# Working through changes to a minibinder against allene oxide cyclase

The target is allene oxide cyclase from Roseovarius.

Target sequence: MKLTLTAATIAALFAAGHASAQAYTSDGTAKGQSTTEVIEVGGDHMFMNIRTDYKSFEMEDSTNPMNQLSGPCFGVVEVRGGAVEGNGVCVLDGLEGDRVTLGWNARRRDPQGNIHGYWHISSGSGRWLQASGGGTFMSNVNPANGTATNTLRGAVTLR

Starting binder: DDDDDEDDELVAGYFAQINETLDAIKENPSEEALDAYIEGIEKLAENSDDIDGVEYAVDELAKYVDPEELAEALEDLADENEVVREAVERAVQ

Predicted structure:
Amino acid sequence: MKLTLTAATIAALFAAGHASAQAYTSDGTAKGQSTTEVIEVGGDHMFMNIRTDYKSFEMEDSTNPMNQLSGPCFGVVEVRGGAVEGNGVCVLDGLEGDRVTLGWNARRRDPQGNIHGYWHISSGSGRWLQASGGGTFMSNVNPANGTATNTLRGAVTLR
Amino acid sequence: DDDDDEDDELVAGYFAQINETLDAIKENPSEEALDAYIEGIEKLAENSDDIDGVEYAVDELAKYVDPEELAEALEDLADENEVVREAVERAVQ
Repeated sequence: MKLTLTAATIAALFAAGHASAQAYTSDGTAKGQSTTEVIEVGGDHMFMNIRTDYKSFEMEDSTNPMNQLSGPCFGVVEVRGGAVEGNGVCVLDGLEGDRVTLGWNARRRDPQGNIHGYWHISSGSGRWLQASGGGTFMSNVNPANGTATNTLRGAVTLR
Repeated sequence: DDDDDEDDELVAGYFAQINETLDAIKENPSEEALDAYIEGIEKLAENSDDIDGVEYAVDELAKYVDPEELAEALEDLADENEVVREAVERAVQ
């Protein structure tokens, strides 16, 4: 087994760099409106050009600053056979004029058509200036009306 | 009424540990930080029916560790867990 006991290592890392940092569990949902352009190239191969304008974030932790965010996420997802690869960004604004930019990557599409992947903080301003974090997402879009619900798991840390 | 440090630590779970350890690897890689990160991947793989978290953790590590080092560090876990193996294979392509 290459793994070693890491409890002391984790505690030391937290103590050394993050005495004033605040971590928030980022399990919850984001809701908005999505526009998807599907470009089929044949043979079970397509691209989805996606833009979702998120109106609200509702994290289970009501103190999570993500609850103040809204804004667009956009990018491209390629589906070939059963394989999925995609990426994009979100540019999200908070209620106090602060901003956070997320990167996202799509990794799979489930049988219901939801896109699964992960997200990470790439930059920010104000409260988000030195923020870090990330986790996973599952994006559901109702094809009849474009209503989008993104189920998030993860954590963010703000300094 | 239920927001305190103990509750946040329990609910934050493996993602908070992974993200904090990743920040440490970004700042100053060490064997201890890498070992802590690998343990976090193992816990995600053991305690999640969802493959997305394992893929997240592997792909984020891959940004800071070259492909040969990534494959070597996760070799044992990849041998034991197909989700980890597939995530490593995709990350080193």

All structures and binding effects here are computed, and none has been tested experimentally.

## Round 1: F15M

Binder F15, in helix 1, packs against the target's strand residues G135, T136, R153 and G154. The predicted verdict on F15M is greatly reduced binding.

The variant has no reliable pose. Glycines leave the backbone exposed, and a flat ring probably covers it better than flexible methionine. The starting design remains the reference.

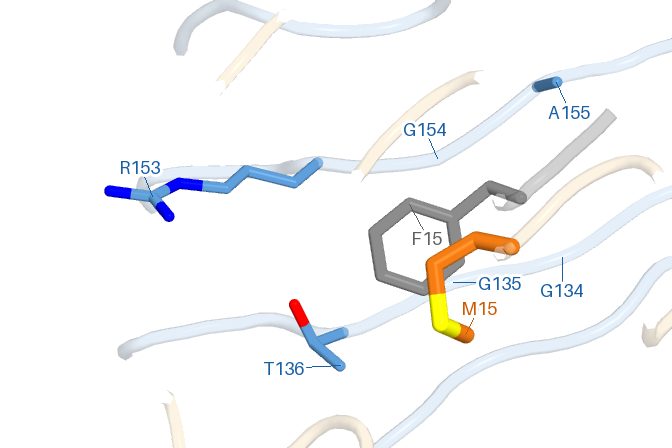
F15M beside target G135, T136 and G154, with the old side chain gray, the new one orange and target residues blue. Dashes in these pictures mark polar contacts in a single prediction; the text counts only contacts that most of the models share.

## Round 2: E20V and E60M

Binder E20, in helix 1, has no stable target contact, while binder E60, in helix 3, packs against target H120. Given E20V and E60M, the binder is predicted to bind better.

The pose shifts, V20 grazes target T157, and M60 still rests on H120. Shedding negative charge may make these sites easier to bury, but neither change can be credited separately. Both enter the new reference.

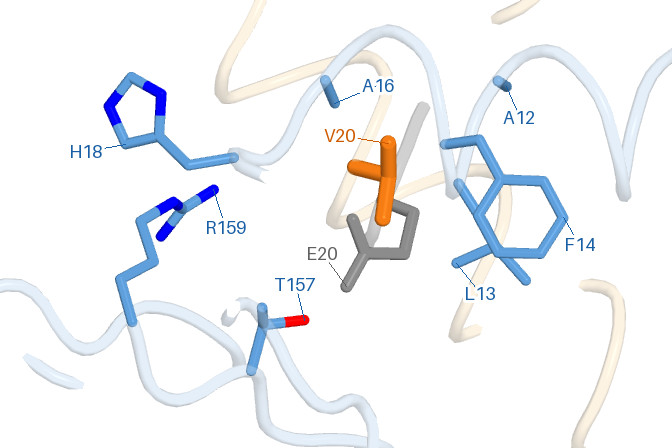
E20V near target L13 and T157.

## Round 3: N19L

Binder N19, in helix 1, lies against target G133 and hydrogen-bonds to the backbone of G134 and A155. The N19L substitution sharply reduces predicted affinity.

Leucine packs on target G154 and A155 but cannot make those hydrogen bonds. Binder F15 also loses target T136, and binder D23 its salt bridge to target R159. The backbone here likely needs a polar partner, so N19 stays.

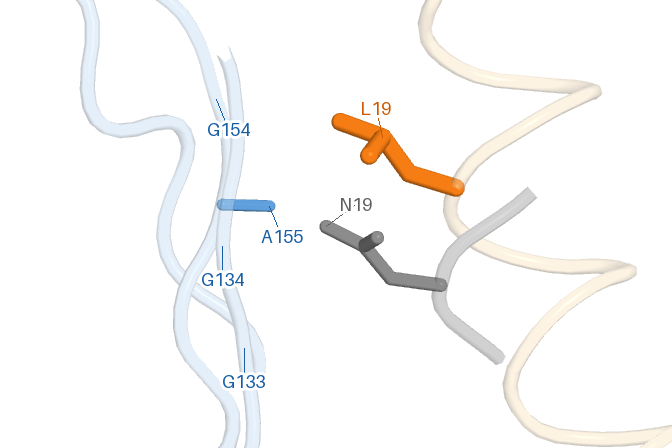
N19L among target G133, G134, G154 and A155.

## Round 4: V20Q

Binder V20 only brushes target T157. The thing to know about V20Q is that it leaves the modeled interaction about as strong as before.

Glutamine makes similarly light contact with target L13, suggesting that this position need not be hydrophobic. The reference keeps valine.

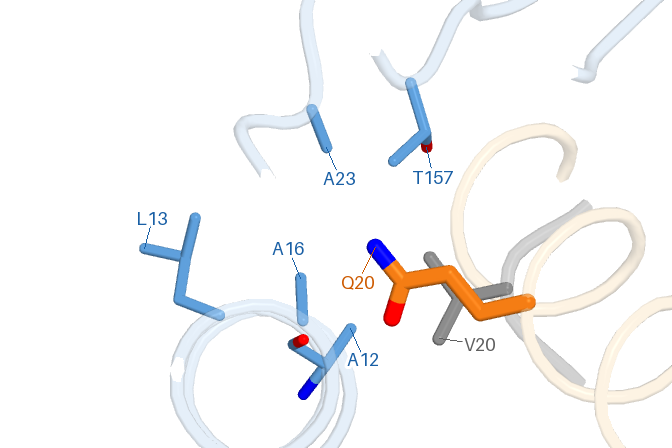
V20Q near target L13 and T157.

## Round 5: F15Q

Binder F15 covers the target patch around G135 and G154. With F15Q, predicted binding comes out far weaker than for the reference.

Glutamine hardly reaches target G154. Binder I51 loses target R108, although binder M60 gains Y118 on the target. As with methionine, the missing aromatic face is the likely problem, and F15 stays.

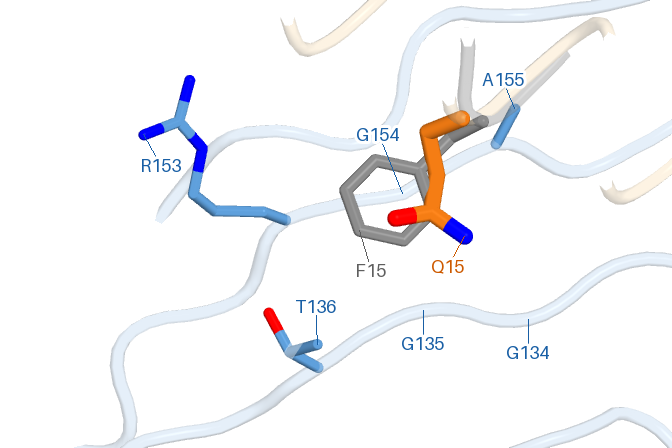
F15Q beside target G135, T136, R153 and G154.

## Round 6: D8R

Binder D8, early in helix 1, makes no lasting target contact. Taken alone, the D8R variant is expected to bind more tightly than the reference.

Arginine forms salt bridges with target loop residues D27 and E60. Binder A12 gains packing on target T25, and binder N19 on target S132 and G134, while the binder's F15 and D23 lose target T136 and R159, respectively. Pairing a long cation with the acidic loops plausibly outweighs these losses and the nearby positive charge of target R153. D8R joins the reference.

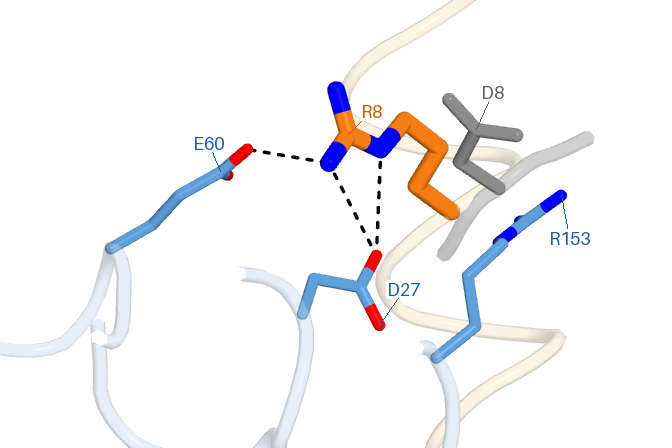
D8R with target D27, E60 and R153.

## Round 7: E82P

Binder E82, in helix 5, has no consistent contact with the target. The computed verdict on E82P is essentially unchanged binding.

Proline makes no contact either. It can disrupt helices, but no cost to binding shows here. The reference keeps E82.

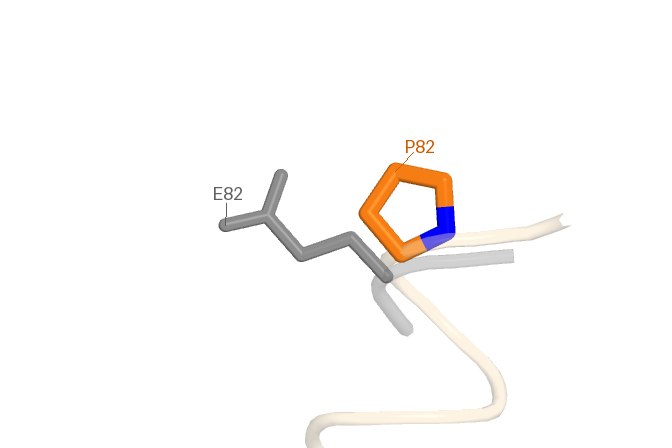
E82P, with no target residue close enough to draw.

## Round 8: A16M and E55S

Binder A16, in helix 1, lightly touches target L3, L5, T9, A155 and T157. Binder E55, in helix 3, packs against target R107 and forms a salt bridge with it. Given A16M and E55S, the binder is predicted to bind worse.

M16 packs on target A23, Y24, T25 and A155, while S55 only skims target R107 and Y118. The pose moves, and binder N19 and V20 lose packing. Extra bulk at 16, the missing salt bridge, or both could be responsible. Neither change is kept.

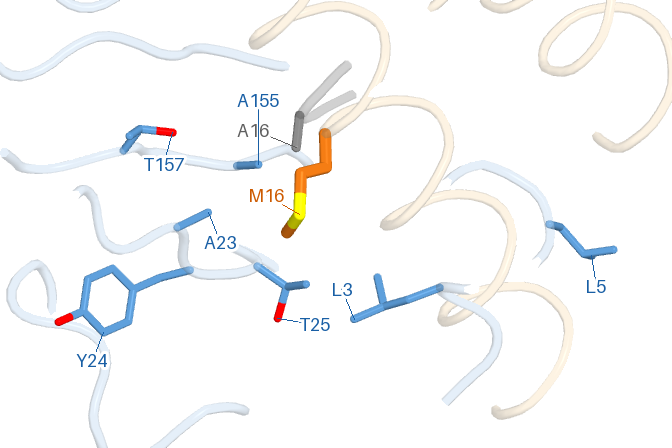
A16M near target A23, Y24, T25 and A155.

## Round 9: Y56H

Binder Y56, in helix 3, rests on target Y118, G134 and G135. The Y56H substitution lowers predicted affinity.

Histidine retains only Y118, and binder D59 loses its salt bridge to target R107. The smaller ring probably cannot span both the tyrosine and the glycines. Y56 stays.

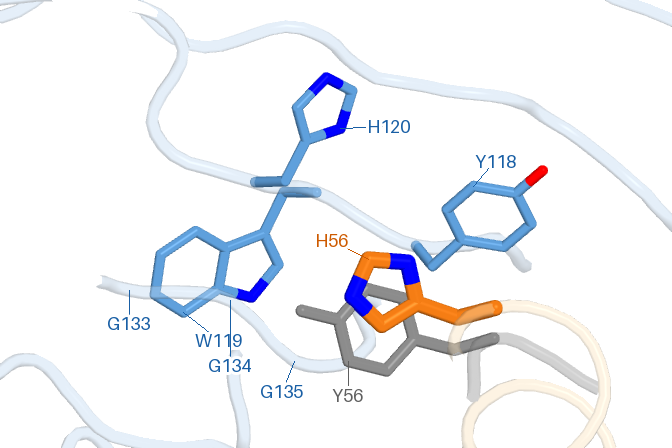
Y56H beside target Y118, G134 and G135.

## Round 10: S48P

Binder S48, in the loop before helix 3, just touches target R153. The thing to know about S48P is that it weakens the modeled interaction.

Proline has no steady contact, and binder D50 loses its hydrogen bond to target T136. A constrained backbone may pull the loop out of position. S48 stays.

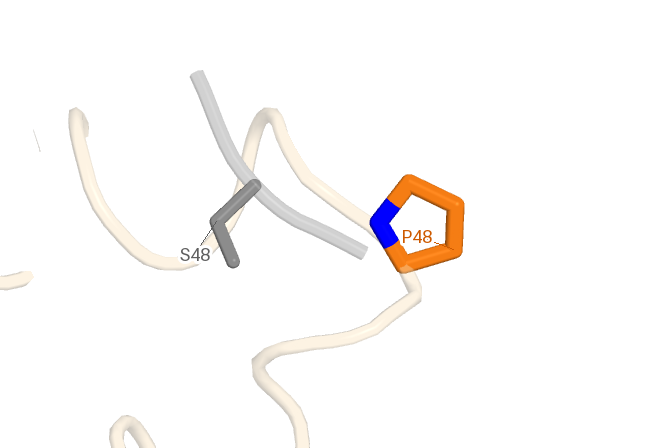
S48P, with the old binder laid onto the new pose and no target residue close enough to draw.

## Round 11: M60R

Binder M60 packs against target H120. With M60R, predicted binding comes out about equal to the reference.

Arginine keeps the packing and adds a hydrogen bond to H120, without a net benefit. Either long side chain seems able to cover the histidine. The reference keeps methionine.

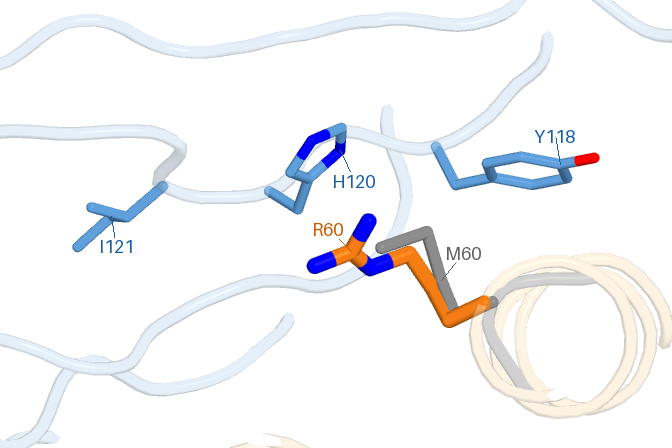
M60R near target Y118 and H120.

## Round 12: Q17E

Binder Q17, in helix 1, hydrogen-bonds to target T6, packs on A8 and makes a backbone hydrogen bond with T9. Taken alone, the Q17E variant is expected to bind less tightly than the reference.

Glutamate holds none of these contacts, and binder N19 and V20 lose packing, despite gains by binder F15, D23 and D52. Negative charge may suit this site poorly, though the contacts don't settle the cause. Q17 stays.

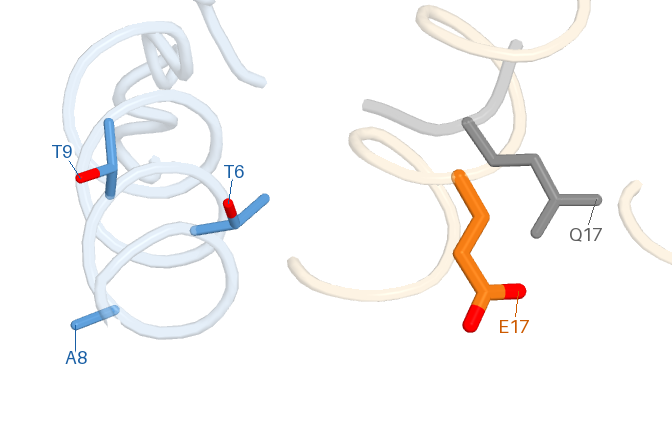
Q17E beside target T6, A8 and T9.

## Round 13: R8L and Y14N

Binder R8 pairs with target D27 and E60, and binder Y14, also in helix 1, packs on target T6. The predicted verdict on R8L with Y14N is reduced binding.

Neither new residue holds a contact. The pose shifts, with binder F15 and Q17 gaining packing while N19 and V20 lose some. Removing the salt bridges is a plausible cause, but Y14N may contribute. Both changes are dropped.

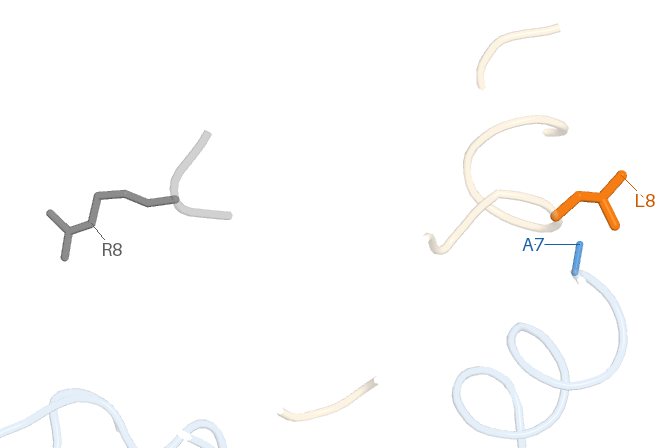
R8L near target A7, with the old binder laid onto the new pose.

## Round 14: F15Y and Q17K

Binder F15 packs on target G135 and G154, while binder Q17 engages target T6, A8 and T9. Given F15Y and Q17K, the binder will likely bind about as well as the reference, according to the prediction.

Y15 covers the same glycines, consistent with a need for an aromatic ring. K17 has no stable contact, while binder R8 and D50 gain packing and N19 loses some. Q17's contacts may be dispensable, or the changes may offset each other. Neither is kept.

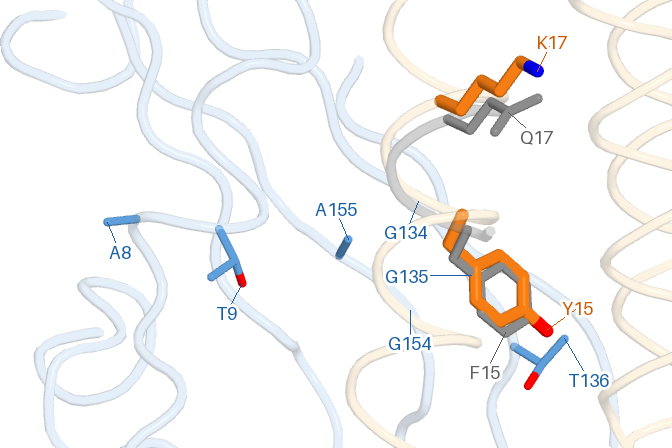
F15Y and Q17K with target A8, T9, G135 and G154.

## Round 15: I25L and Y37T

Binder I25, in helix 1, and Y37, in helix 2, have no persistent target contacts. Together, I25L and Y37T are roughly neutral for predicted affinity.

The replacements also stay off the target. Binder N19 loses target S132 and binder D59 its salt bridge to target R107, with no evident cost. The reference stands.

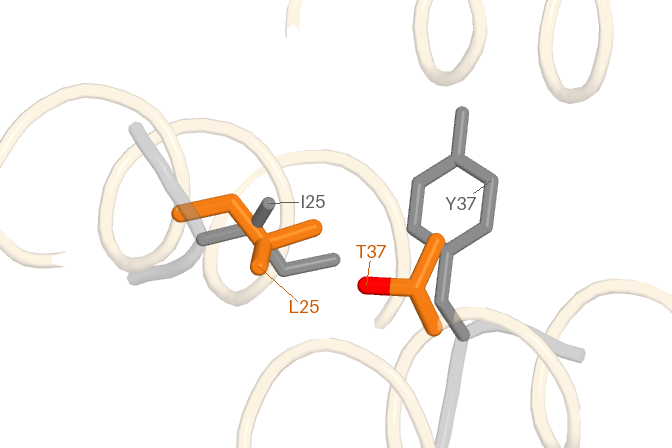
I25L and Y37T, with no target residue close enough to draw.

## What the predictions favor

The best design comes from round 6 and carries D8R, E20V and E60M. It has a confidently modeled interface and is predicted to bind far better than the starting binder.

Final sequence: DDDDDEDRELVAGYFAQINVTLDAIKENPSEEALDAYIEGIEKLAENSDDIDGVEYAVDMLAKYVDPEELAEALEDLADENEVVREAVERAVQ

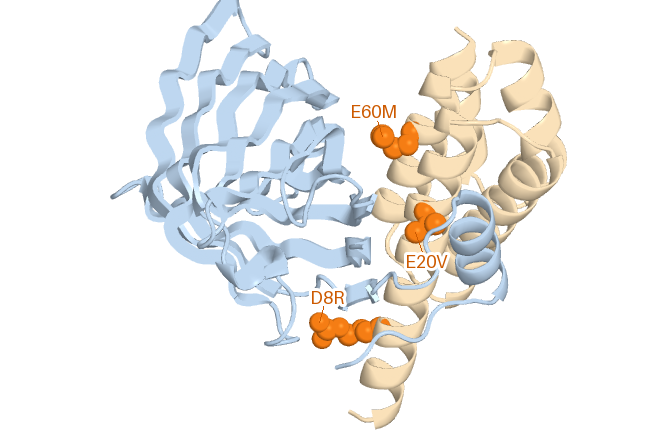
The final complex, with the target pale blue, the binder pale orange and side chains that differ from the start as orange spheres.

The predictions favor covering the target's glycine-rich strands with large aromatic rings at binder positions 15 and 56, while binder N19 hydrogen-bonds to their exposed backbone. Around that center, they favor binder R8 facing target D27 and E60. The best design also keeps binder D52, E55 and D59 against target R107 and R108, though these acids are never changed individually.

Binder position 20 accepts valine or glutamine, and 60 accepts methionine or arginine. The predictions argue most strongly against nonaromatic residues at 15 and leucine at 19. They also disfavor histidine at 56, glutamate at 17, proline at 48, and the pairs A16M with E55S and R8L with Y14N.